# A minibinder against Naegleria eIF5A

The target was eukaryotic translation initiation factor 5A (eIF5A) from Naegleria.

Target sequence: MSQTHPVQVGTLKKGSYVVVQGRACKIDDYSTSKPGKHGSAKMHIVGVDIFTGKKYEAIAPTSANMDCPFVVKKEYPLMDVSDDGYLTLLTETGDERCDIQVQNSELLNRIKSSFGEDQDVKIITISAMGQEQVMDMKIE

Starting binder, 76 residues: MRPVIKFMGYFLYDLERADPEKRKEIAALLVRYLEKNKGRDFTEEDKRIMRYYFEEFLRVLGPNPDLERLAREMAQ

A model of the two together, with the target as the first chain:
């Protein structure tokens, strides 16, 4: 399966997803300039790696293409959470999955607290370019 | 609404859409989940809702001794 698809640079906006220096990034800021009267416009992009939060930059002509990741957000009802941060989640097809560990300790503490209070916790994951991470939770 | 009751709804949704082989897998997970959660305190309103879901599980799956037992233990 393809991990990315090409998109014309000039159509990218703040909040768009784009591969910058090999990283799945969300555009945080951009500017467009046209060097000289007859030169093609160029877009300077600042992207934030959606998994690490680090910033990466790229410059490309607005008429060119850049690779954009397929970014999938999913929501799972939380069935259980282990002491070491592994989650038991109910999938859309009625299976359980227990293969994902919460990386962020503050988020893990929130999940454990809410779950321990018998609240209806939903887990939000983001997947892109062969990576998946628990990014948020909500109570419904 | 209690998480247990919401999960019973999720399970019913999946059961109704599943083929017979998948239904067996979902039923096993459902039983394990309910066993883990049967010690919680349920209100009479909770129990009324759970009785509805137990009836629906049995309608979709046919007779199931584990679910019949859990219905008696949890939703009497």
């Amino acid at each position: 399966m393809s991990q990315t698809h090409p998109v014309q640079v000039g159509t990218l906006k703040k909040g768009s997803y784009v591969v910058v220096q090999g990283r799945a990034c969300k555009i945080d800021d951009y500017s467009t300039s046209k060097p000289g009267k007859h030169g093609s416009a160029k877009m300077h992009i600042v992207g934030v790696d959606i998994f690490t939060g680090k910033k990466y930059e790229a410059i490309a002509p607005t008429s060119a293409n850049m690779d954009c990741p397929f970014v999938v957000k999913k929501e799972y009802p939380l069935m259980d959470v282990s002491d070491d941060g592994y989650l038991t989640l109910l999938t859309e097809t009625g299976d359980e999955r227990c293969d994902i560990q919460v990386q962020n300790s503050e988020l893990l503490n929130r999940i454990k607290s809410s779950f321990g209070e018998d609240q209806d916790v939903k887990i939000i994951t983001i997947s892109a370019m062969g990576q998946e991470q628990v990014m948020d939770m909500k109570i419904e | 609404m209690r998480p247990v009751i919401k999960f019973m709804g999720y399970f019913l949704y999946d059961l109704e859409r599943a083929d017979p082989e998948k239904r067996k897998e979902i039923a096993a997970l459902l039983v394990r989940y309910l066993e883990k959660n049967k010690g919680r305190d349920f209100t009479e309103e909770d129990k009324r809702i759970m009785r509805y879901y137990f009836e629906e599980f049995l309608r979709v799956l046919g007779p199931n001794p584990d679910l019949e037992r859990l219905a008696r233990e949890m939703a009497q």

All structures and changes in binding described here were computed, not measured.

## Helix 1 and the preceding loop

The first mutant carried F7Y, in binder helix 1, where F7 lay against target P77, L78, M79 and L90. Predicted binding was greatly diminished, and the starting design remained the parent. No reliable pose emerged, but the added hydroxyl was probably costly to bury in so nonpolar a patch.

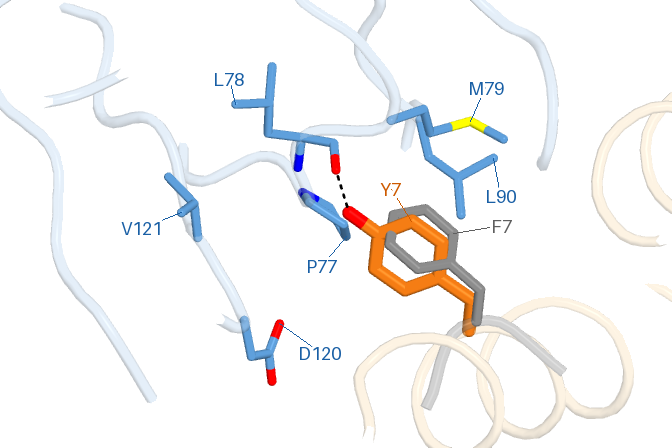
F7Y near target P77, L78, M79 and L90, with the old side chain gray, the new one orange and target residues blue. In every panel, a dashed line is a polar contact in that particular model; the description keeps to bonds found in a majority of the models.

K6D replaced a helix 1 lysine that formed a salt bridge with target D120 and a hydrogen bond to the backbone of target E140. In modelled binding, this mutant was severely impaired. It could not be placed with confidence, plausibly because aspartate turned the attraction to D120 into repulsion.

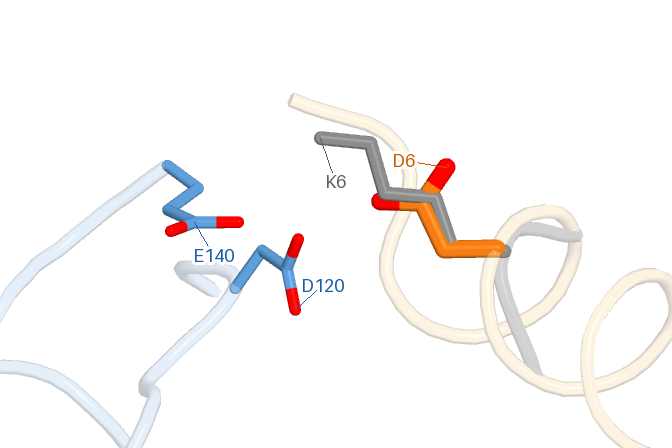
K6D laid onto the parent's pose, beside target D120 and E140.

Y10E, a turn further along, removed a ring that rested on target P77, L90 and K122 and hydrogen-bonded to that lysine. The change seemed to hurt predicted binding badly. The complex was left uncertain, suggesting that a possible charge pair with K122 was no substitute for aromatic packing.

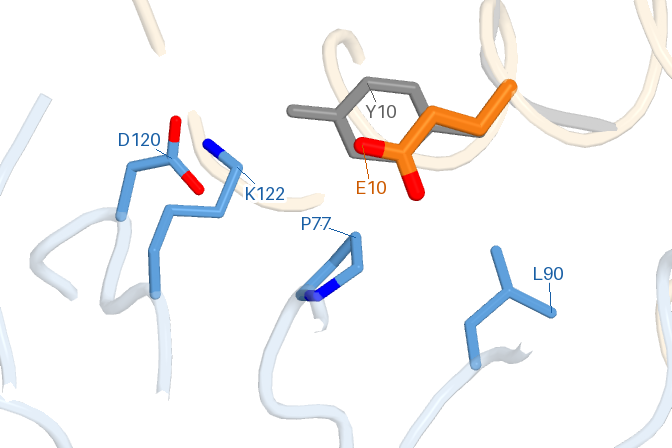
Y10E superimposed on the parent's pose, with target P77, L90, D120 and K122.

Y13E altered a helix 1 tyrosine with no lasting target contact. By prediction it was likely an improvement, and the mutant became the parent. E13 made no lasting contact either, but binder P3 now met target D120, and binder R17 hydrogen-bonded to the backbone of target E92. The benefit was presumably indirect, perhaps through E13 orienting R17 one turn away.

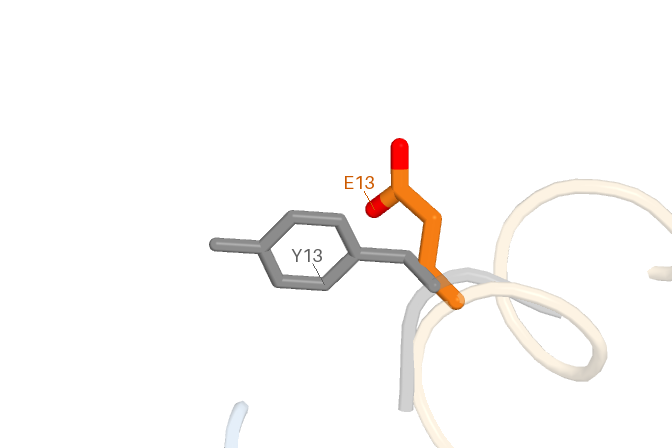
Y13E, with no target residue near enough to be drawn.

R2S, in the loop before helix 1, removed an arginine salt-bridged to target D118. The computed outcome was a strongly destabilized complex. No dependable pose remained, so this charge pair may have anchored the binder's N-terminal end.

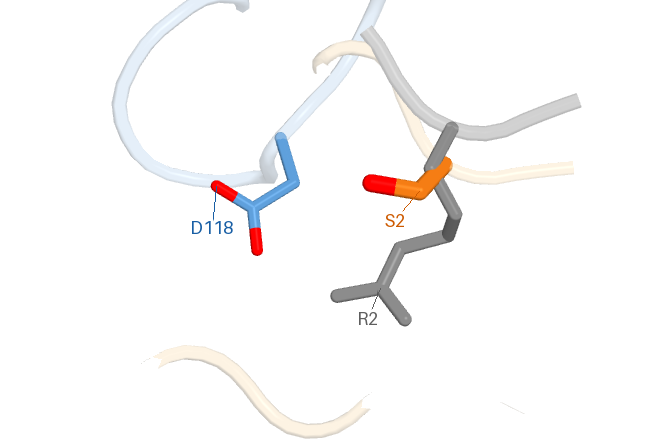
R2S beside target D118.

## The two helices along the target's strands

R32Q exchanged a helix 2 arginine, paired with target E96, for a neutral amide. The result was predicted to be a far looser binder than the parent. Its placement was unresolved; glutamine can donate hydrogen bonds, so the missing property was probably charge or reach.

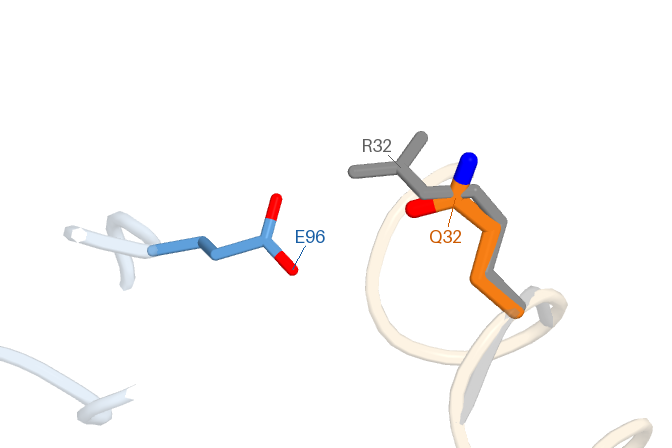
R32Q laid onto the parent's pose, next to target E96.

Y10I returned to the helix 1 tyrosine, which in this parent touched target P77 and L90 and hydrogen-bonded to target K122. Modelled binding was sharply diminished, and no trustworthy arrangement was found. Hydrophobicity alone apparently could not replace the long, flat ring and its hydroxyl.

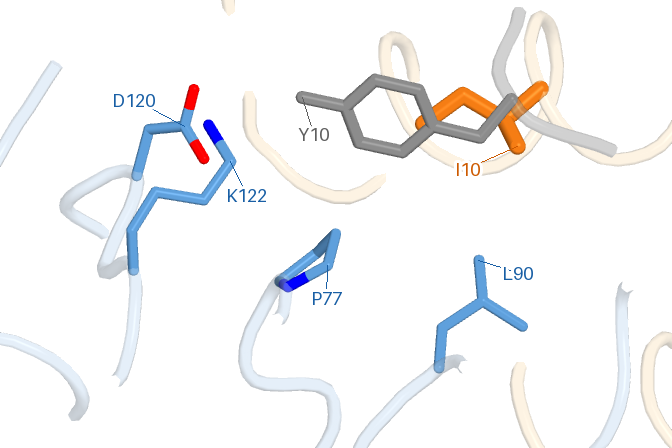
Y10I among target P77, L90, D120 and K122.

E25M replaced a helix 2 glutamate lying close to target D95. In predicted binding the mutant was improved, and E25M joined Y13E in the parent. M25 only grazed D95, so the gain more likely came from relieving repulsion between carboxylates than from new packing.

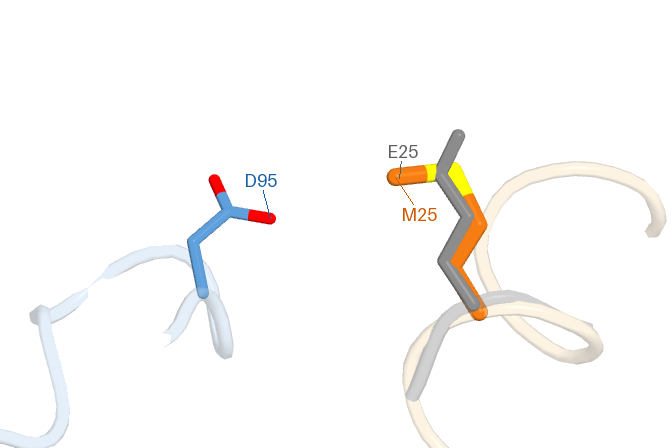
E25M beside target D95.

## The target's turn around G94

D14P changed a helix 1 aspartate that sat against target G94. The change seemed to help in the prediction, and it was carried forward. P14 touched both target T93 and G94. Binder Y10 left target L90 to pack against and hydrogen-bond with target D120, while binder R40 lost contact with target D118. Proline often disturbs helices, but here its compact ring may have fitted the turn while removing a negative charge near an acidic surface.

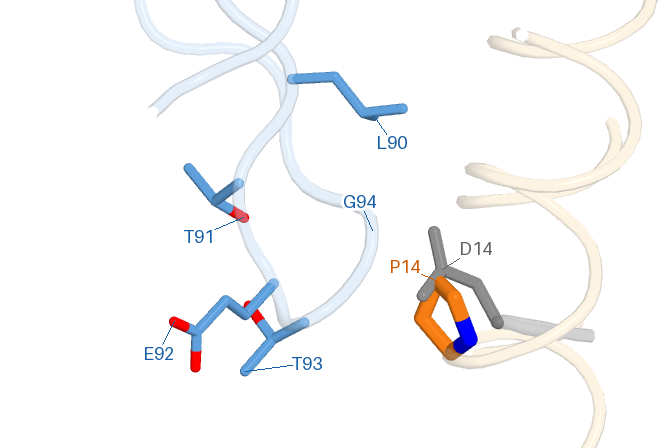
D14P against the target stretch from L90 to G94.

P14Y put a large aromatic residue in place of that proline, the neighbor of target T93 and G94. It was a likely setback for computed binding, and proline stayed. Y14 reached target L90, E92 and G94, and binder L29 picked up target D95. Binder Y10, however, returned to L90 and gave up its packing and hydrogen bond with target D120. The bulkier ring may have shifted the helix out of its better seating.

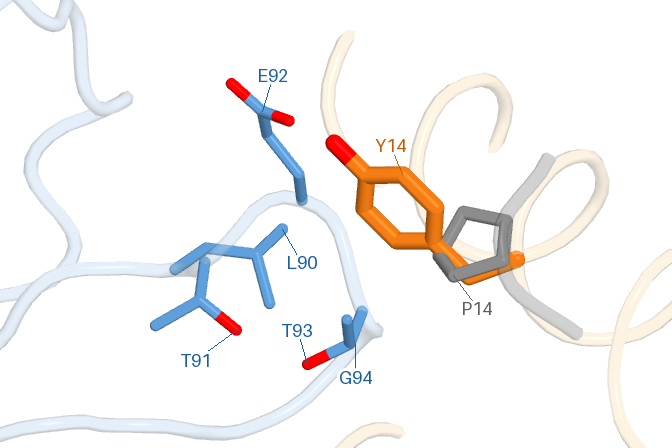
P14Y with target L90, T91, E92, T93 and G94.

## Helix 2 and the following loop

R40T altered a binder loop arginine that had initially paired with target D118 but no longer had a steady partner. The predicted outcome was a complex of about the same stability, and the parent was kept. T40 also made no persistent contact, which probably explained the indifference.

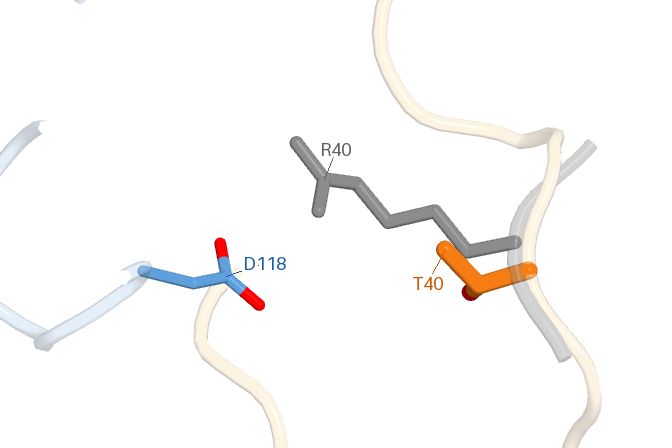
R40T and target D118.

L29I moved the branch point of a helix 2 side chain lying on target M79 and E96. The mutant was expected to bind about as tightly as the parent, and was not adopted. I29 kept E96 and traded M79 for target D95, apparently an even exchange.

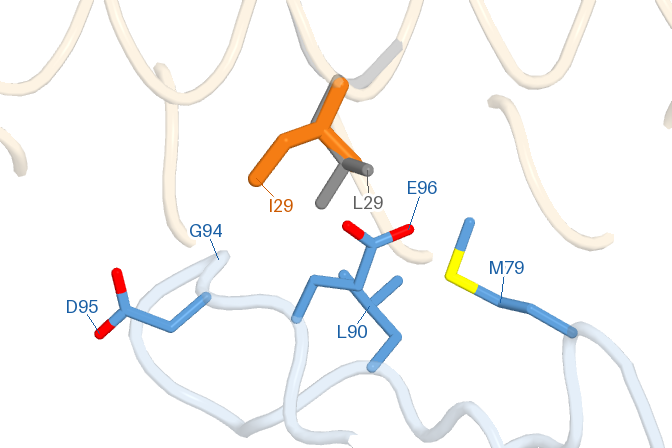
L29I near target M79, D95 and E96.

## The nonpolar patch at target P77, M79 and L90

F7M gave helix 1 a flexible side chain where the phenyl ring had covered target P77, L78, M79 and L90. Predicted binding was essentially unaffected, and F7 was retained. M7 still reached P77 and M79, and binder F11 gained contact with M79. The site appeared to need nonpolar bulk more than aromaticity.

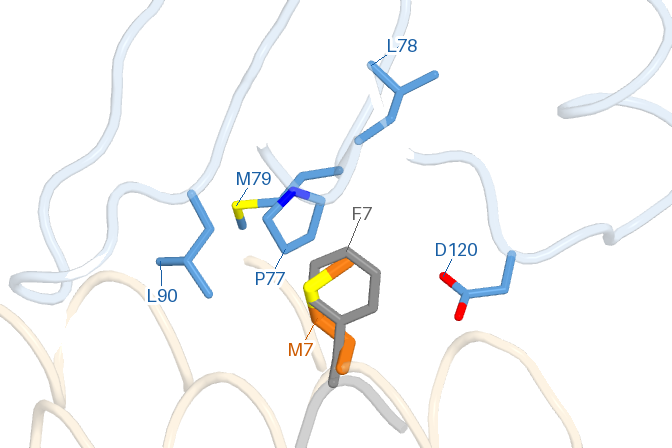
F7M against target P77, L78, M79 and L90.

F7G removed the side chain from that same patch altogether. In computed binding, the mutant was heavily impaired. G7 had no steady hold on the target, and although binder F11 gained target M79, binder L29 lost it. Glycine probably left a cavity that methionine had filled, and may also have loosened the helix.

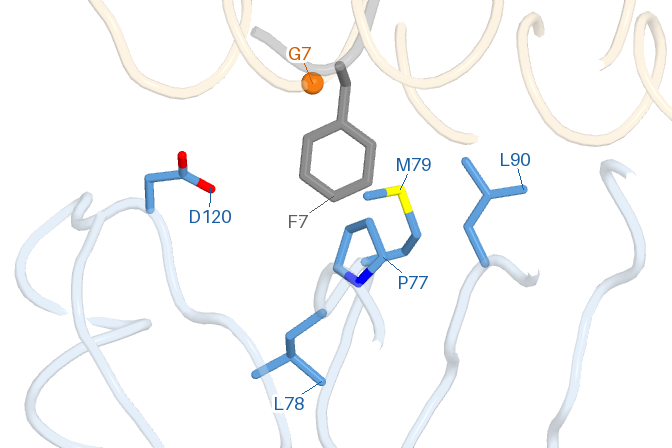
F7G with target P77, L78, M79 and L90.

Y10P replaced the helix 1 tyrosine that now lay against target P77, D120 and K122 and hydrogen-bonded to D120 and K122. The change seemed to hurt modelled binding greatly. P10 kept only P77, binder P3 lost target Q119 and D120, and binder K6 lost its salt bridge to D120. Like glutamate and isoleucine, proline lacked the phenolic ring, and it may have distorted the start of the helix as well.

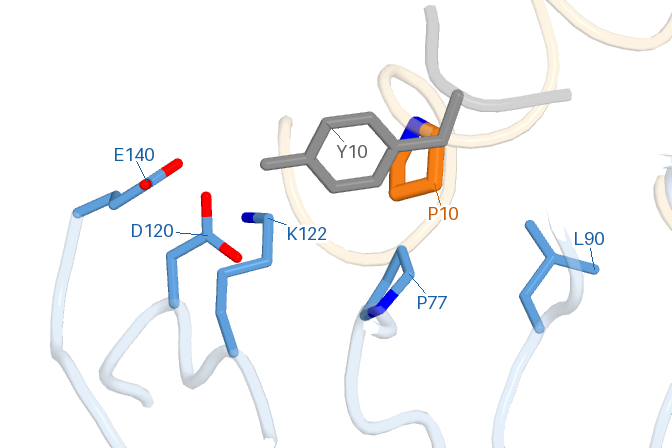
Y10P near target P77, D120 and K122.

F11W enlarged a helix 1 ring that rested on target L90. By prediction it was likely a major setback, and the parent stood. With no credible pose the cause remained uncertain, though the indole may have been too large for the space.

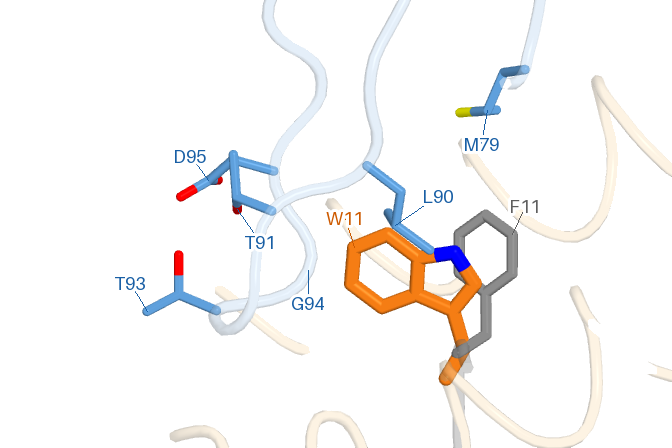
F11W superimposed on the parent's pose, near target M79, L90 and G94.

## The interface as a whole

The best design was Y13E+D14P+E25M. It had a confidently modelled interface and was predicted to bind far better than the start.

Final sequence: MRPVIKFMGYFLEPLERADPEKRKMIAALLVRYLEKNKGRDFTEEDKRIMRYYFEEFLRVLGPNPDLERLAREMAQ

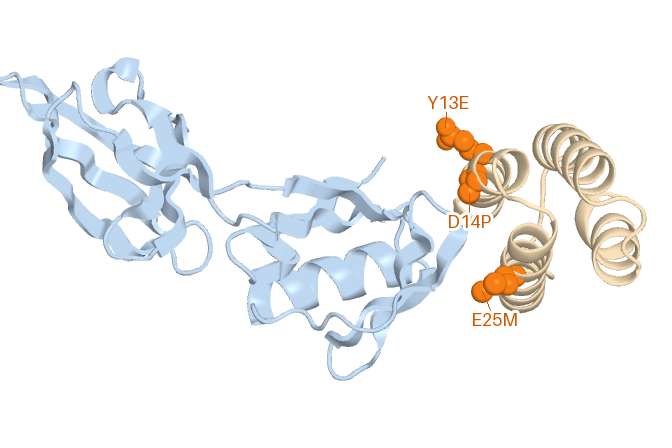
The final complex, with the target pale blue, the binder pale orange and the side chains of Y13E+D14P+E25M as orange spheres.

The predictions favored a nonpolar center bordered by positive charges. On helix 1, binder position 7 needed a sizable nonpolar side chain, phenylalanine or methionine, against target P77 and M79. Position 11 preferred phenylalanine to tryptophan over target L90. Tyrosine did best of the residues tried at position 10, where it combined packing with hydrogen bonds to target D120 and K122. On helix 2, position 29 accepted leucine or isoleucine.

Around this center, the predictions favored keeping binder R2, K6 and R32 opposite target D118, D120 and E96, respectively, whereas the unpaired R40 was dispensable. Gains came at the margins: a neutral residue at binder position 25, a compact proline at 14, and glutamate at 13, clear of the target. The changes to avoid were acids facing the target's acids, loss of the engaged basic residues, a hydroxyl or a void at position 7, removal of the ring at 10, and extra bulk at 11 or 14.